Researcher: Which surface of the target does this nanobody cover?

Modeller: The target is a bacterial DUF4143 domain-containing protein, and the binder covers a largely hydrophobic face where a strand edge lies beside a helix. All structures and binding effects here are computed, not measured.

Researcher: The target sequence is: MDYASAEIDLILEFHGNEKWAIEIKHSSSPKISKGFYIASADIKPHQMFVVYSGSDQFSMGNDIKAISLMGLMHKIIEMDKD

The starting nanobody is: QVQLVESGGGLVQAGGSLRLSCAASGLTLSDNIAGWFRQAPGKEREFVAAILPDGSTYYADSVKGRFTISRDNSKNTQYLQMNSLKPEDTAVYYCAAIRVSRGGSPDRVIYWGQGTQVTVSS

Here is the predicted structure of the unmutated complex.
């Protein structure tokens, strides 16, 4: 385990200082890295997502949602609207 | 200021190929999410393909195996190679860039090109 690996793959910052933290996985069975948990505790994002290769959106606990990249892209469009 | 300019659209027969290009300025594509969406008349804009900073690619199921997204970092340009085109691929195709944070508060997360028409005749 690498103490320096406490980082988030992608951070998106929206109007109103809303932050989304995103972990990218290439499998149909996503798992959350320890580094993602640690970095998220510091950043305190409003939304946390794990992008995986499946099509369903579901809760992974601790307010983290599994989502497809397509699903994430559509959420970004909706969030970027005024 | 960020600008995305698409080119390469047109009319093509079913089974044909087209390559779309999107040149970016004001934003480095390799540091951000680059992608393509499309919108057919009377329908909502839908995801087609994306390429992430690490180079990984993602596709809508309807285009998997036929379309290929790529990025030329030296030209700050992304491409969509569209093969085996079908009439249902007819749409306006939009280049998109999604700004990944490097600290600070950007005034916009997603940037769009003007769109380029692709028409596939049977």
């Amino acid at each position: 385990m690498d103490y320096a690996s406490a980082e988030i793959d992608l951070i998106l910052e929206f109007h109103g200082n809303e932050k989304w933290a995103i972990e990218i996985k290439h499998s149909s069975s996503p798992k959350i890295s320890k580094g993602f948990y640690i970095a998220s505790a510091d950043i305190k994002p409003h939304q946390m997502f794990v992008v995986y290769s499946g099509s369903d959106q579901f809760s992974m606990g601790n307010d983290i949602k599994a989502i497809s990249l397509m699903g994430l892209m559509h959420k970004i469009i909706e969030m970027d609207k005024d | 200021q960020v600008q995305l300019v698409e080119s390469g659209g047109g009319l093509v027969q079913a089974g044909g190929s087209l390559r779309l290009s999107c040149a970016a300025s004001g934003l480095t594509l390799s540091d951000n999410i680059a992608g393509w969406f499309r919108q057919a008349p009377g329908k909502e804009r839908e995801f087609v393909a994306a390429i992430l900073p690490d180079g990984s690619t993602y596709y809508a199921d309807s285009v998997k195996g036929r379309f290929t997204i790529s990025r030329d970092n030296s030209k700050n340009t992304q491409y969509l190679q569209m093969n085996s085109l079908k009439p249902e691929d007819t749409a306006v195709y939009y280049c998109a860039a999604i700004r990944v944070s490097r600290g600070g508060s950007p005034d916009r997360v997603i940037y769009w090109g003007q769109g380029t028409q692709v028409t596939v005749s049977s």

Numbering runs sequentially along each chain, with no antibody scheme. How do they meet?

Modeller: The binder's CDR3 follows the target strand from L10 to F14 and reaches helix residues M73, I76 and D80. Binder I33 in CDR1 touches target L10 and M73, while CDR2 covers L10, I24 and L69. Framework residues F37, F47 and W112 rest against the helix around target M70, M73 and I77.

Researcher: The first step makes two CDR3 substitutions, S to G at position 101 and R to I at position 102. What happens?

Modeller: The pair is predicted to bind better and becomes the current lead. G101 gives up serine's hydrogen bond to target E13 but keeps the backbone pairing with target I11. R102 has no steady partner, whereas I102 lies against target I11, K19 and I43, and binder G103 gains a backbone hydrogen bond to E13. Added hydrophobic burial is plausible, but this step cannot separate the substitutions.

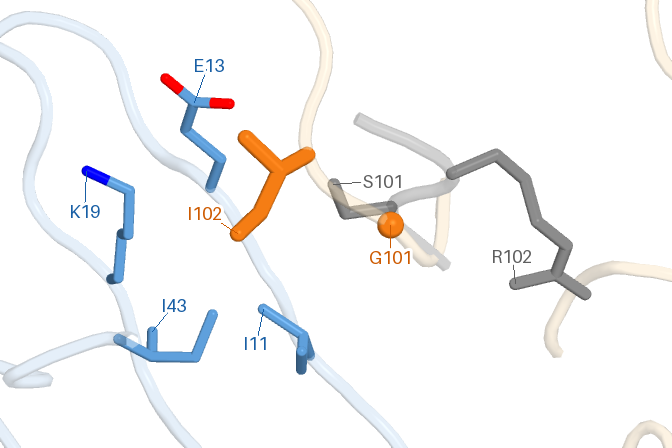
S to G at position 101 and R to I at position 102, with old side chains gray, new ones orange, and target I11, E13, K19 and I43 blue. Each close-up shows one of several predicted models, with close polar atoms joined by dashes; only those that persist from model to model count as bonds in the text.

Researcher: What about D to E at position 107, also in CDR3?

Modeller: Predicted binding is about the same, so D107 stays. The aspartate has no consistent target contact. E107 adds a hydrogen bond involving backbone with target H15, evidently without much benefit.

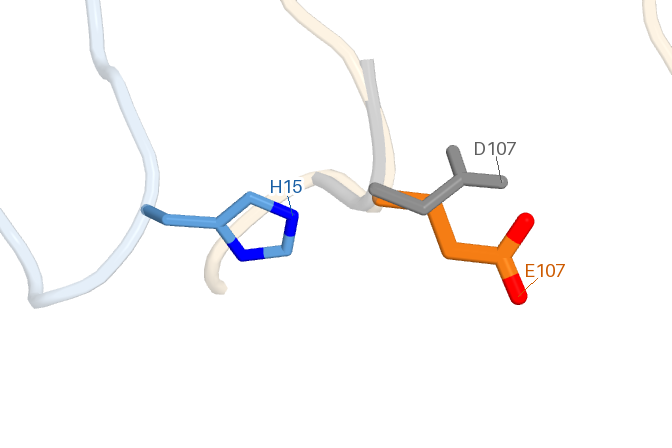
D to E at position 107, beside target H15.

Researcher: And I to R at position 33, together with G to S at position 101?

Modeller: That variant is predicted to bind far worse and is dropped. It has no reliable pose, so its contacts are unknown. In the lead, I33 touches target L10 and M73, an awkward setting for a charge. Serine at 101 is tolerated in the starting design, which casts suspicion on arginine without isolating it.

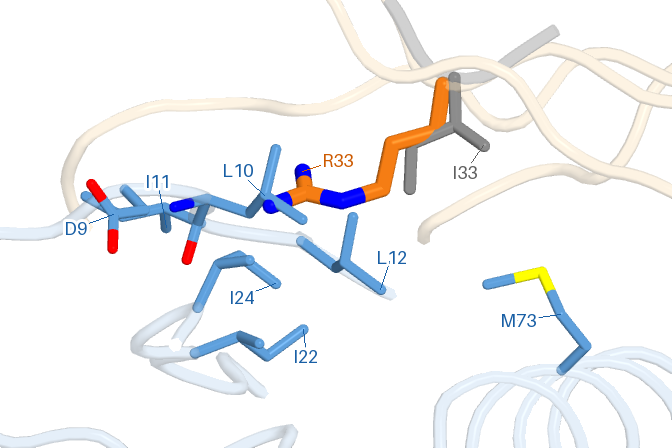
I to R at position 33, laid onto the earlier design's pose near target L10, L12, I24 and M73.

Researcher: How does S to G at position 105 fare?

Modeller: It makes no real difference to predicted binding, and the lead stands. Either residue only grazes target E13, so the serine hydroxyl seems to contribute little.

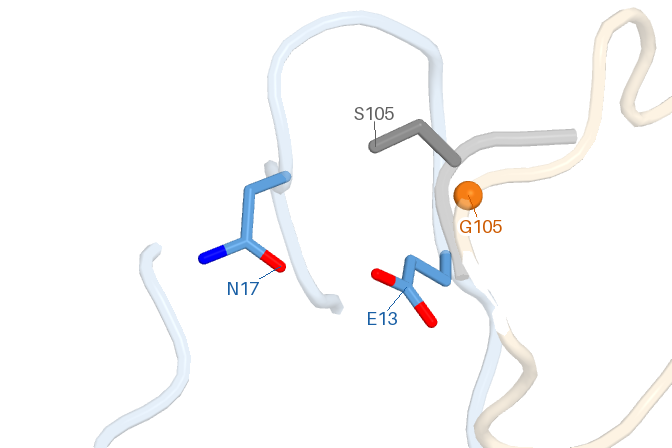
S to G at position 105, near target E13 and N17.

Researcher: What does I to L at position 33 do?

Modeller: With leucine, the design is predicted to bind worse, so I33 is kept. Firm contact with target L10 and M73 fades to a light touch, and binder P53 loses L10. Binder F47 gains target L69 and Y58 gains I24 and H26, without compensating. Both side chains are hydrophobic and equal in size, so isoleucine's shape probably matters.

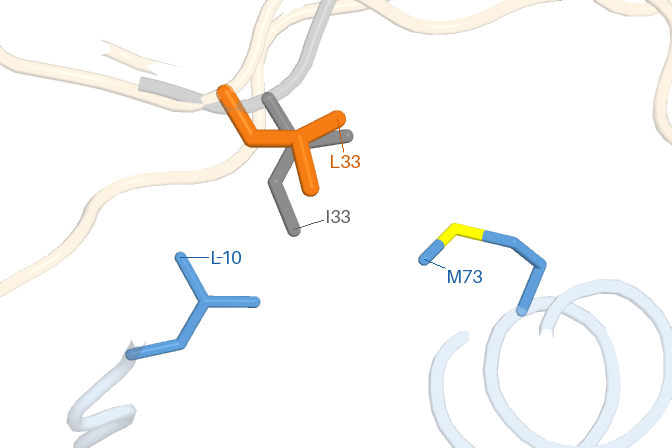
I to L at position 33, with target L10 and M73.

Researcher: And V to P at position 100, in CDR3?

Modeller: This is predicted to bind worse and is set aside. Proline still touches target L10, as valine does, but binder P53 loses L10 and binder I98 loses L12 and I76. The ring may distort the backbone just before the strand pairing, unsettling its neighbours.

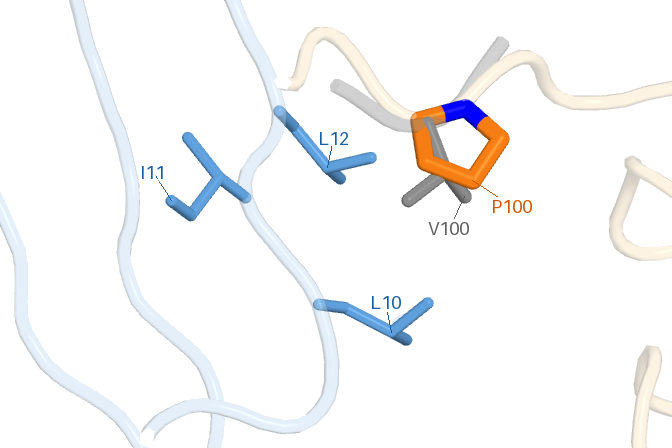
V to P at position 100, along target L10, I11 and L12.

Researcher: What comes of V to I at position 109?

Modeller: The prediction is essentially unchanged, and valine remains. V109 sits against target F14, and the larger isoleucine also reaches L12 and D80. Covering more surface here is apparently not enough.

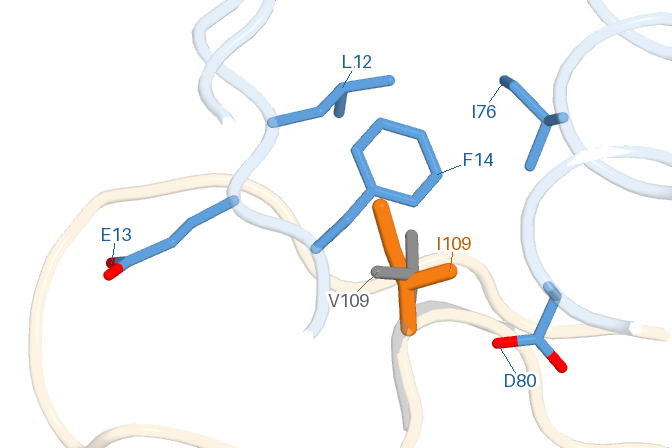
V to I at position 109, among target L12, F14, I76 and D80.

Researcher: Suppose Y to S at position 58, in CDR2, comes with I to R at position 110.

Modeller: Together they are predicted to bind about as well as the lead, and neither is adopted. S58 retains tyrosine's contact with target L69. I110 lies against target D80, while R110 touches I77 and hydrogen-bonds to its backbone. Binder A50 and L52 gain contact with M73 and L69, respectively. Both positions may be tolerant, or a gain may hide a loss.

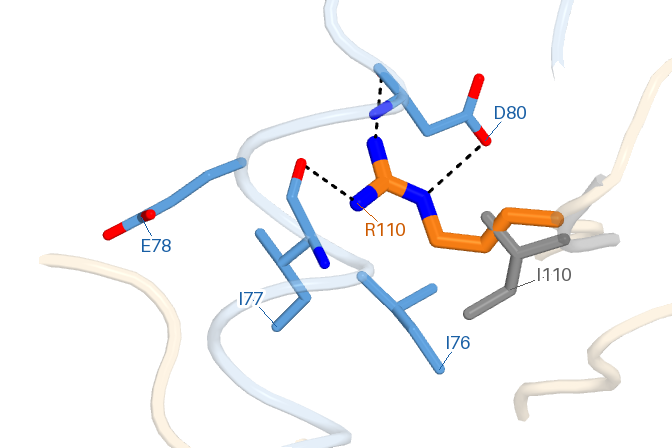
I to R at position 110, near target I76, I77 and D80.

Researcher: And P to I at position 106?

Modeller: Predicted binding holds level, so the proline stays. Both residues merely brush target E13 and H15, polar neighbours that probably offer a hydrophobic side chain little.

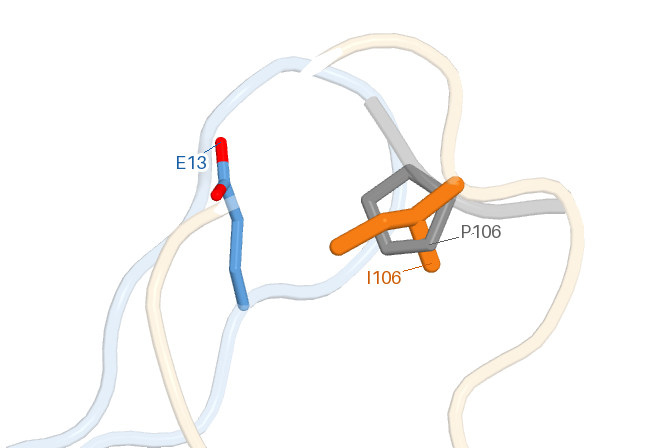
P to I at position 106, beside target E13.

Researcher: What about I to P at position 98, near the start of CDR3?

Modeller: It is predicted to bind far worse and is discarded. I98 nestles against target L12, M73 and I76, where strand meets helix, but the proline variant cannot be placed with confidence. Proline lacks a backbone NH and restricts the chain, so it may disrupt the base of the loop.

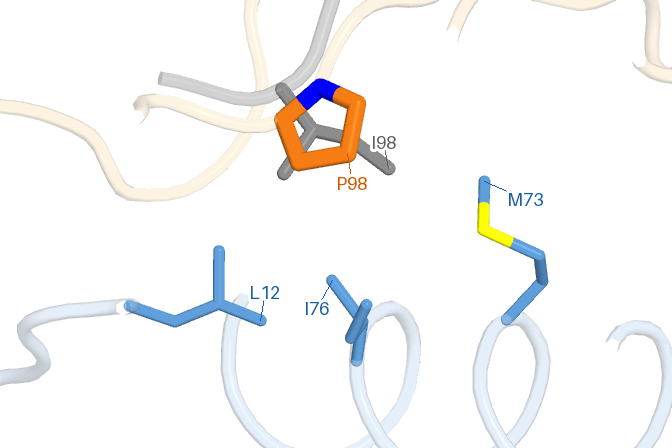
I to P at position 98, with target L12, M73 and I76.

Researcher: How about S to G at position 56, in CDR2?

Modeller: There is no appreciable predicted change, and the lead is kept. Serine skims target H26 and glycine makes no lasting contact, which suggests that this touch is dispensable.

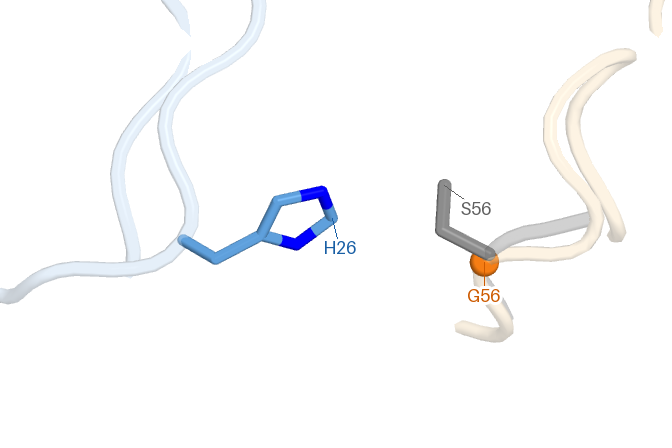
S to G at position 56, near target H26.

Researcher: And V to P at position 109?

Modeller: This design is predicted to bind better and takes over as the current lead. P109 keeps valine's contact with target F14 and adds M79 and D80 at the helix end. Since isoleucine also adds contacts without a gain, the benefit may come from the ring's particular fit or from stiffening the loop in a suitable shape.

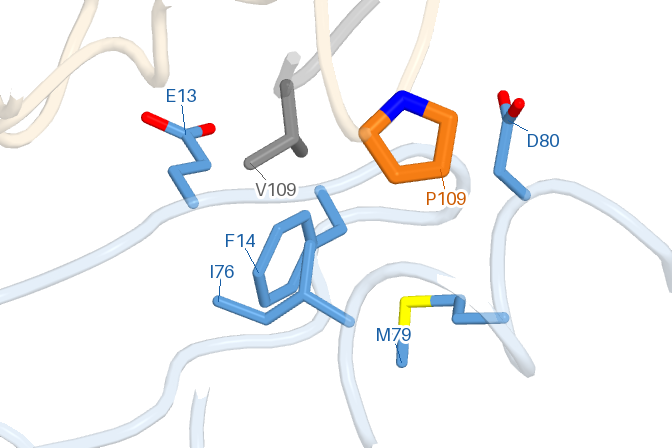
V to P at position 109, among target F14, I76, M79 and D80.

Researcher: What happens with I to R at position 102?

Modeller: Restoring arginine gives a design predicted to bind worse, so I102 stays. R102 touches target I11 and I43 but loses K19, while binder I110 picks up I77. A compact hydrophobic group probably suits this patch better than a positive charge near lysine. With G101 held constant, this shows that isoleucine contributes in its own right.

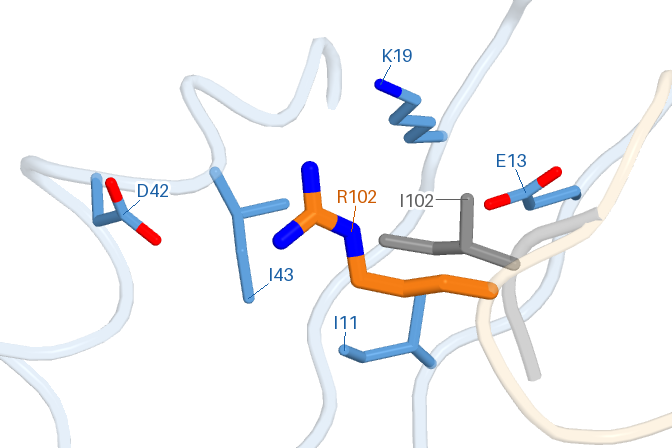
I to R at position 102, near target I11, K19, D42 and I43.

Researcher: Then G to A at position 101, with P to R at position 109?

Modeller: The combination is predicted to bind far worse and is not kept. No dependable pose emerges to compare with G101's backbone pairing to target I11 or P109's contacts with F14, M79 and D80. Arginine might fit poorly on that mostly nonpolar patch, or alanine might disturb the loop, but the blame cannot be assigned.

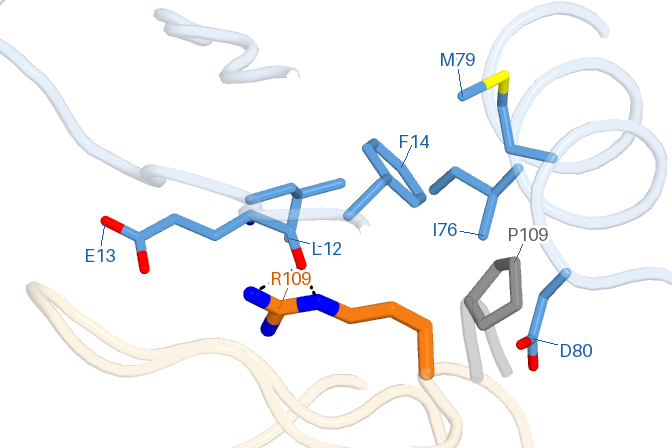
P to R at position 109, with target F14, I76, M79 and D80.

Researcher: What does G to F at position 103 bring?

Modeller: Binding is predicted to be much the same, and glycine remains. The backbone hydrogen bond to target E13 survives, and binder G104 adds another. Binder I110 gains target I77, while P109 loses M79. The aromatic ring finds no steady partner, so this position seems to work through its backbone.

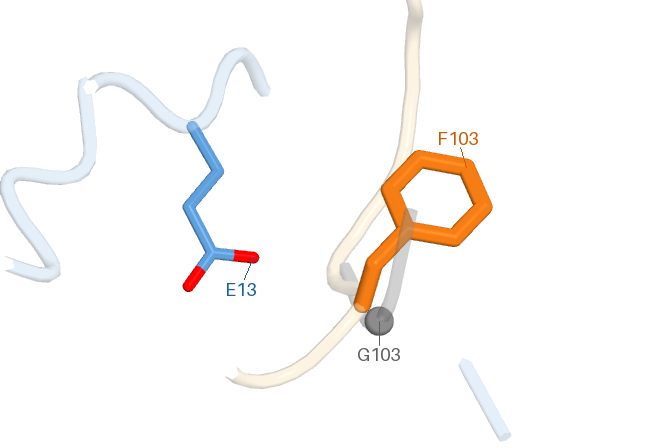
G to F at position 103, beside target E13.

Researcher: And I to Q at position 102?

Modeller: The glutamine version is predicted to bind worse, leaving the lead in place. It keeps target I11 but loses K19 and I43, and binder G103 loses its hydrogen bond to E13. Neutral glutamine falls short as arginine does, which points to hydrophobic fit more than charge alone.

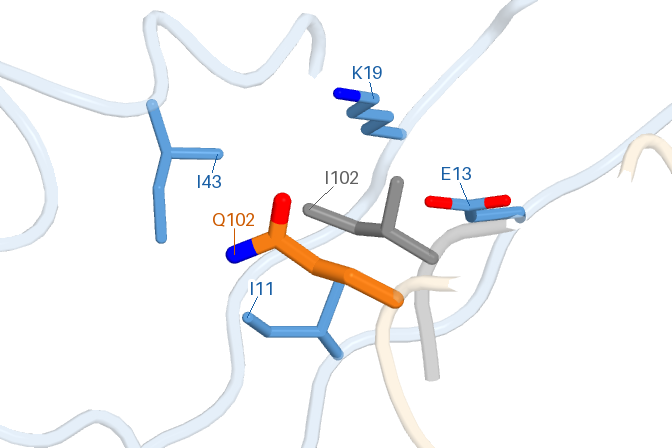
I to Q at position 102, with target I11, E13, K19 and I43.

Researcher: How do P to E at position 53 and R to L at position 108 fare together?

Modeller: They are predicted to bind far worse, and both are dropped. In the lead, P53 rests on target L10 and R108 forms a salt bridge with target D80. The variant has no trustworthy pose. Glutamate would put a charge beside leucine, and L108 could not form the bridge, so either or both may be responsible.

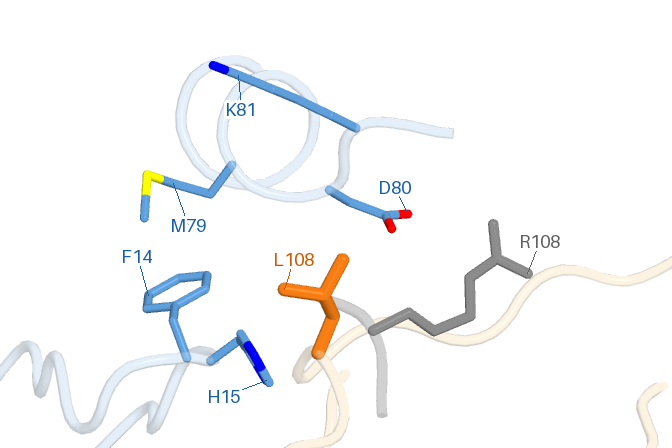
R to L at position 108, near target F14, H15, M79 and D80.

Researcher: What about I to V at position 98?

Modeller: Valine is predicted to bind better, and this becomes the current lead. It keeps target L12 and I76 while letting go of M73, so the contacts alone do not explain the gain. A smaller branched side chain may ease crowding while preserving the backbone that proline would alter.

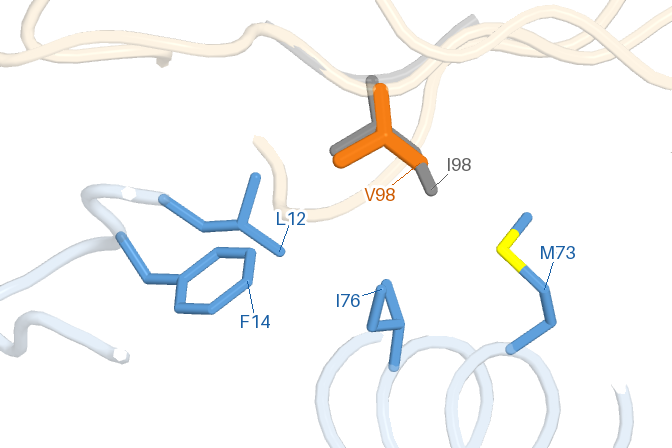
I to V at position 98, among target L12, F14, M73 and I76.

Researcher: And A to L at position 50, in CDR2?

Modeller: The result is predicted to bind worse, so A50 stays. Alanine hardly reaches target L69, whereas leucine presses against L69 and M73, and binder I110 gains I77. However, binder I33 and F47 both lose M73, and F47 loses a backbone hydrogen bond with target H74. The extra bulk seems to displace useful neighbours.

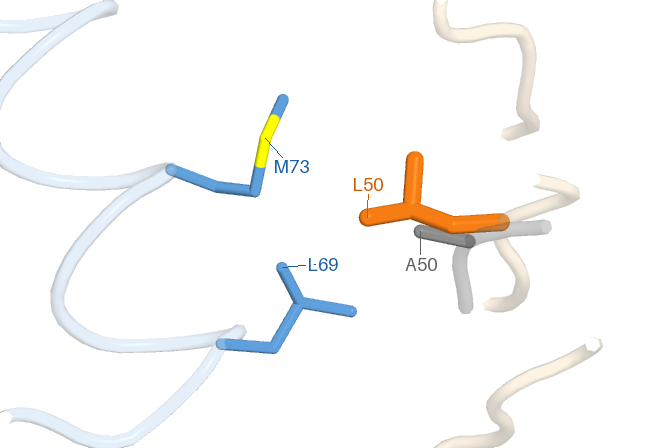
A to L at position 50, with target L69 and M73.

Researcher: Which design comes out best overall?

Modeller: The one carrying I to V at position 98, S to G at position 101, R to I at position 102 and V to P at position 109. It is predicted to bind far better than the start, with a confidently modelled interface.

Its sequence is: QVQLVESGGGLVQAGGSLRLSCAASGLTLSDNIAGWFRQAPGKEREFVAAILPDGSTYYADSVKGRFTISRDNSKNTQYLQMNSLKPEDTAVYYCAAVRVGIGGSPDRPIYWGQGTQVTVSS

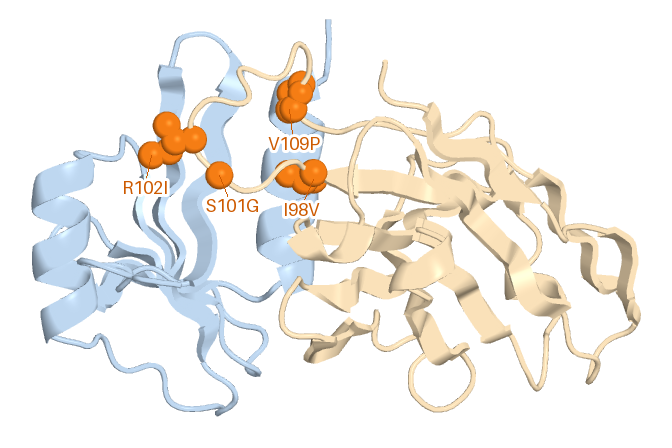
The whole final complex, with the target pale blue, the binder pale orange and side chains that differ from the start as orange spheres.

Researcher: So what does this target want from a binder?

Modeller: The predictions favor closely fitted hydrophobic side chains around a backbone pairing between binder G101 and target I11. That means isoleucine at 33 against target M73, valine at 98 against L12 and I76, valine at 100 along L10 and L12, isoleucine at 102 over I11, K19 and I43, and proline at 109 between F14 and the helix end. Binder F37, F47 and W112 cover the helix throughout, and P53 and the R108 salt bridge to target D80 look worth keeping, though none is tested alone.

Positions 56, 103 and 105 to 107 tolerate the substitutions tried, without gain. The predictions disfavor proline at 98 or 100, leucine at 33, polar side chains at 102 and extra bulk at 50. Charges at 33, 53 or 109 are also suspect, although that evidence comes only from paired substitutions.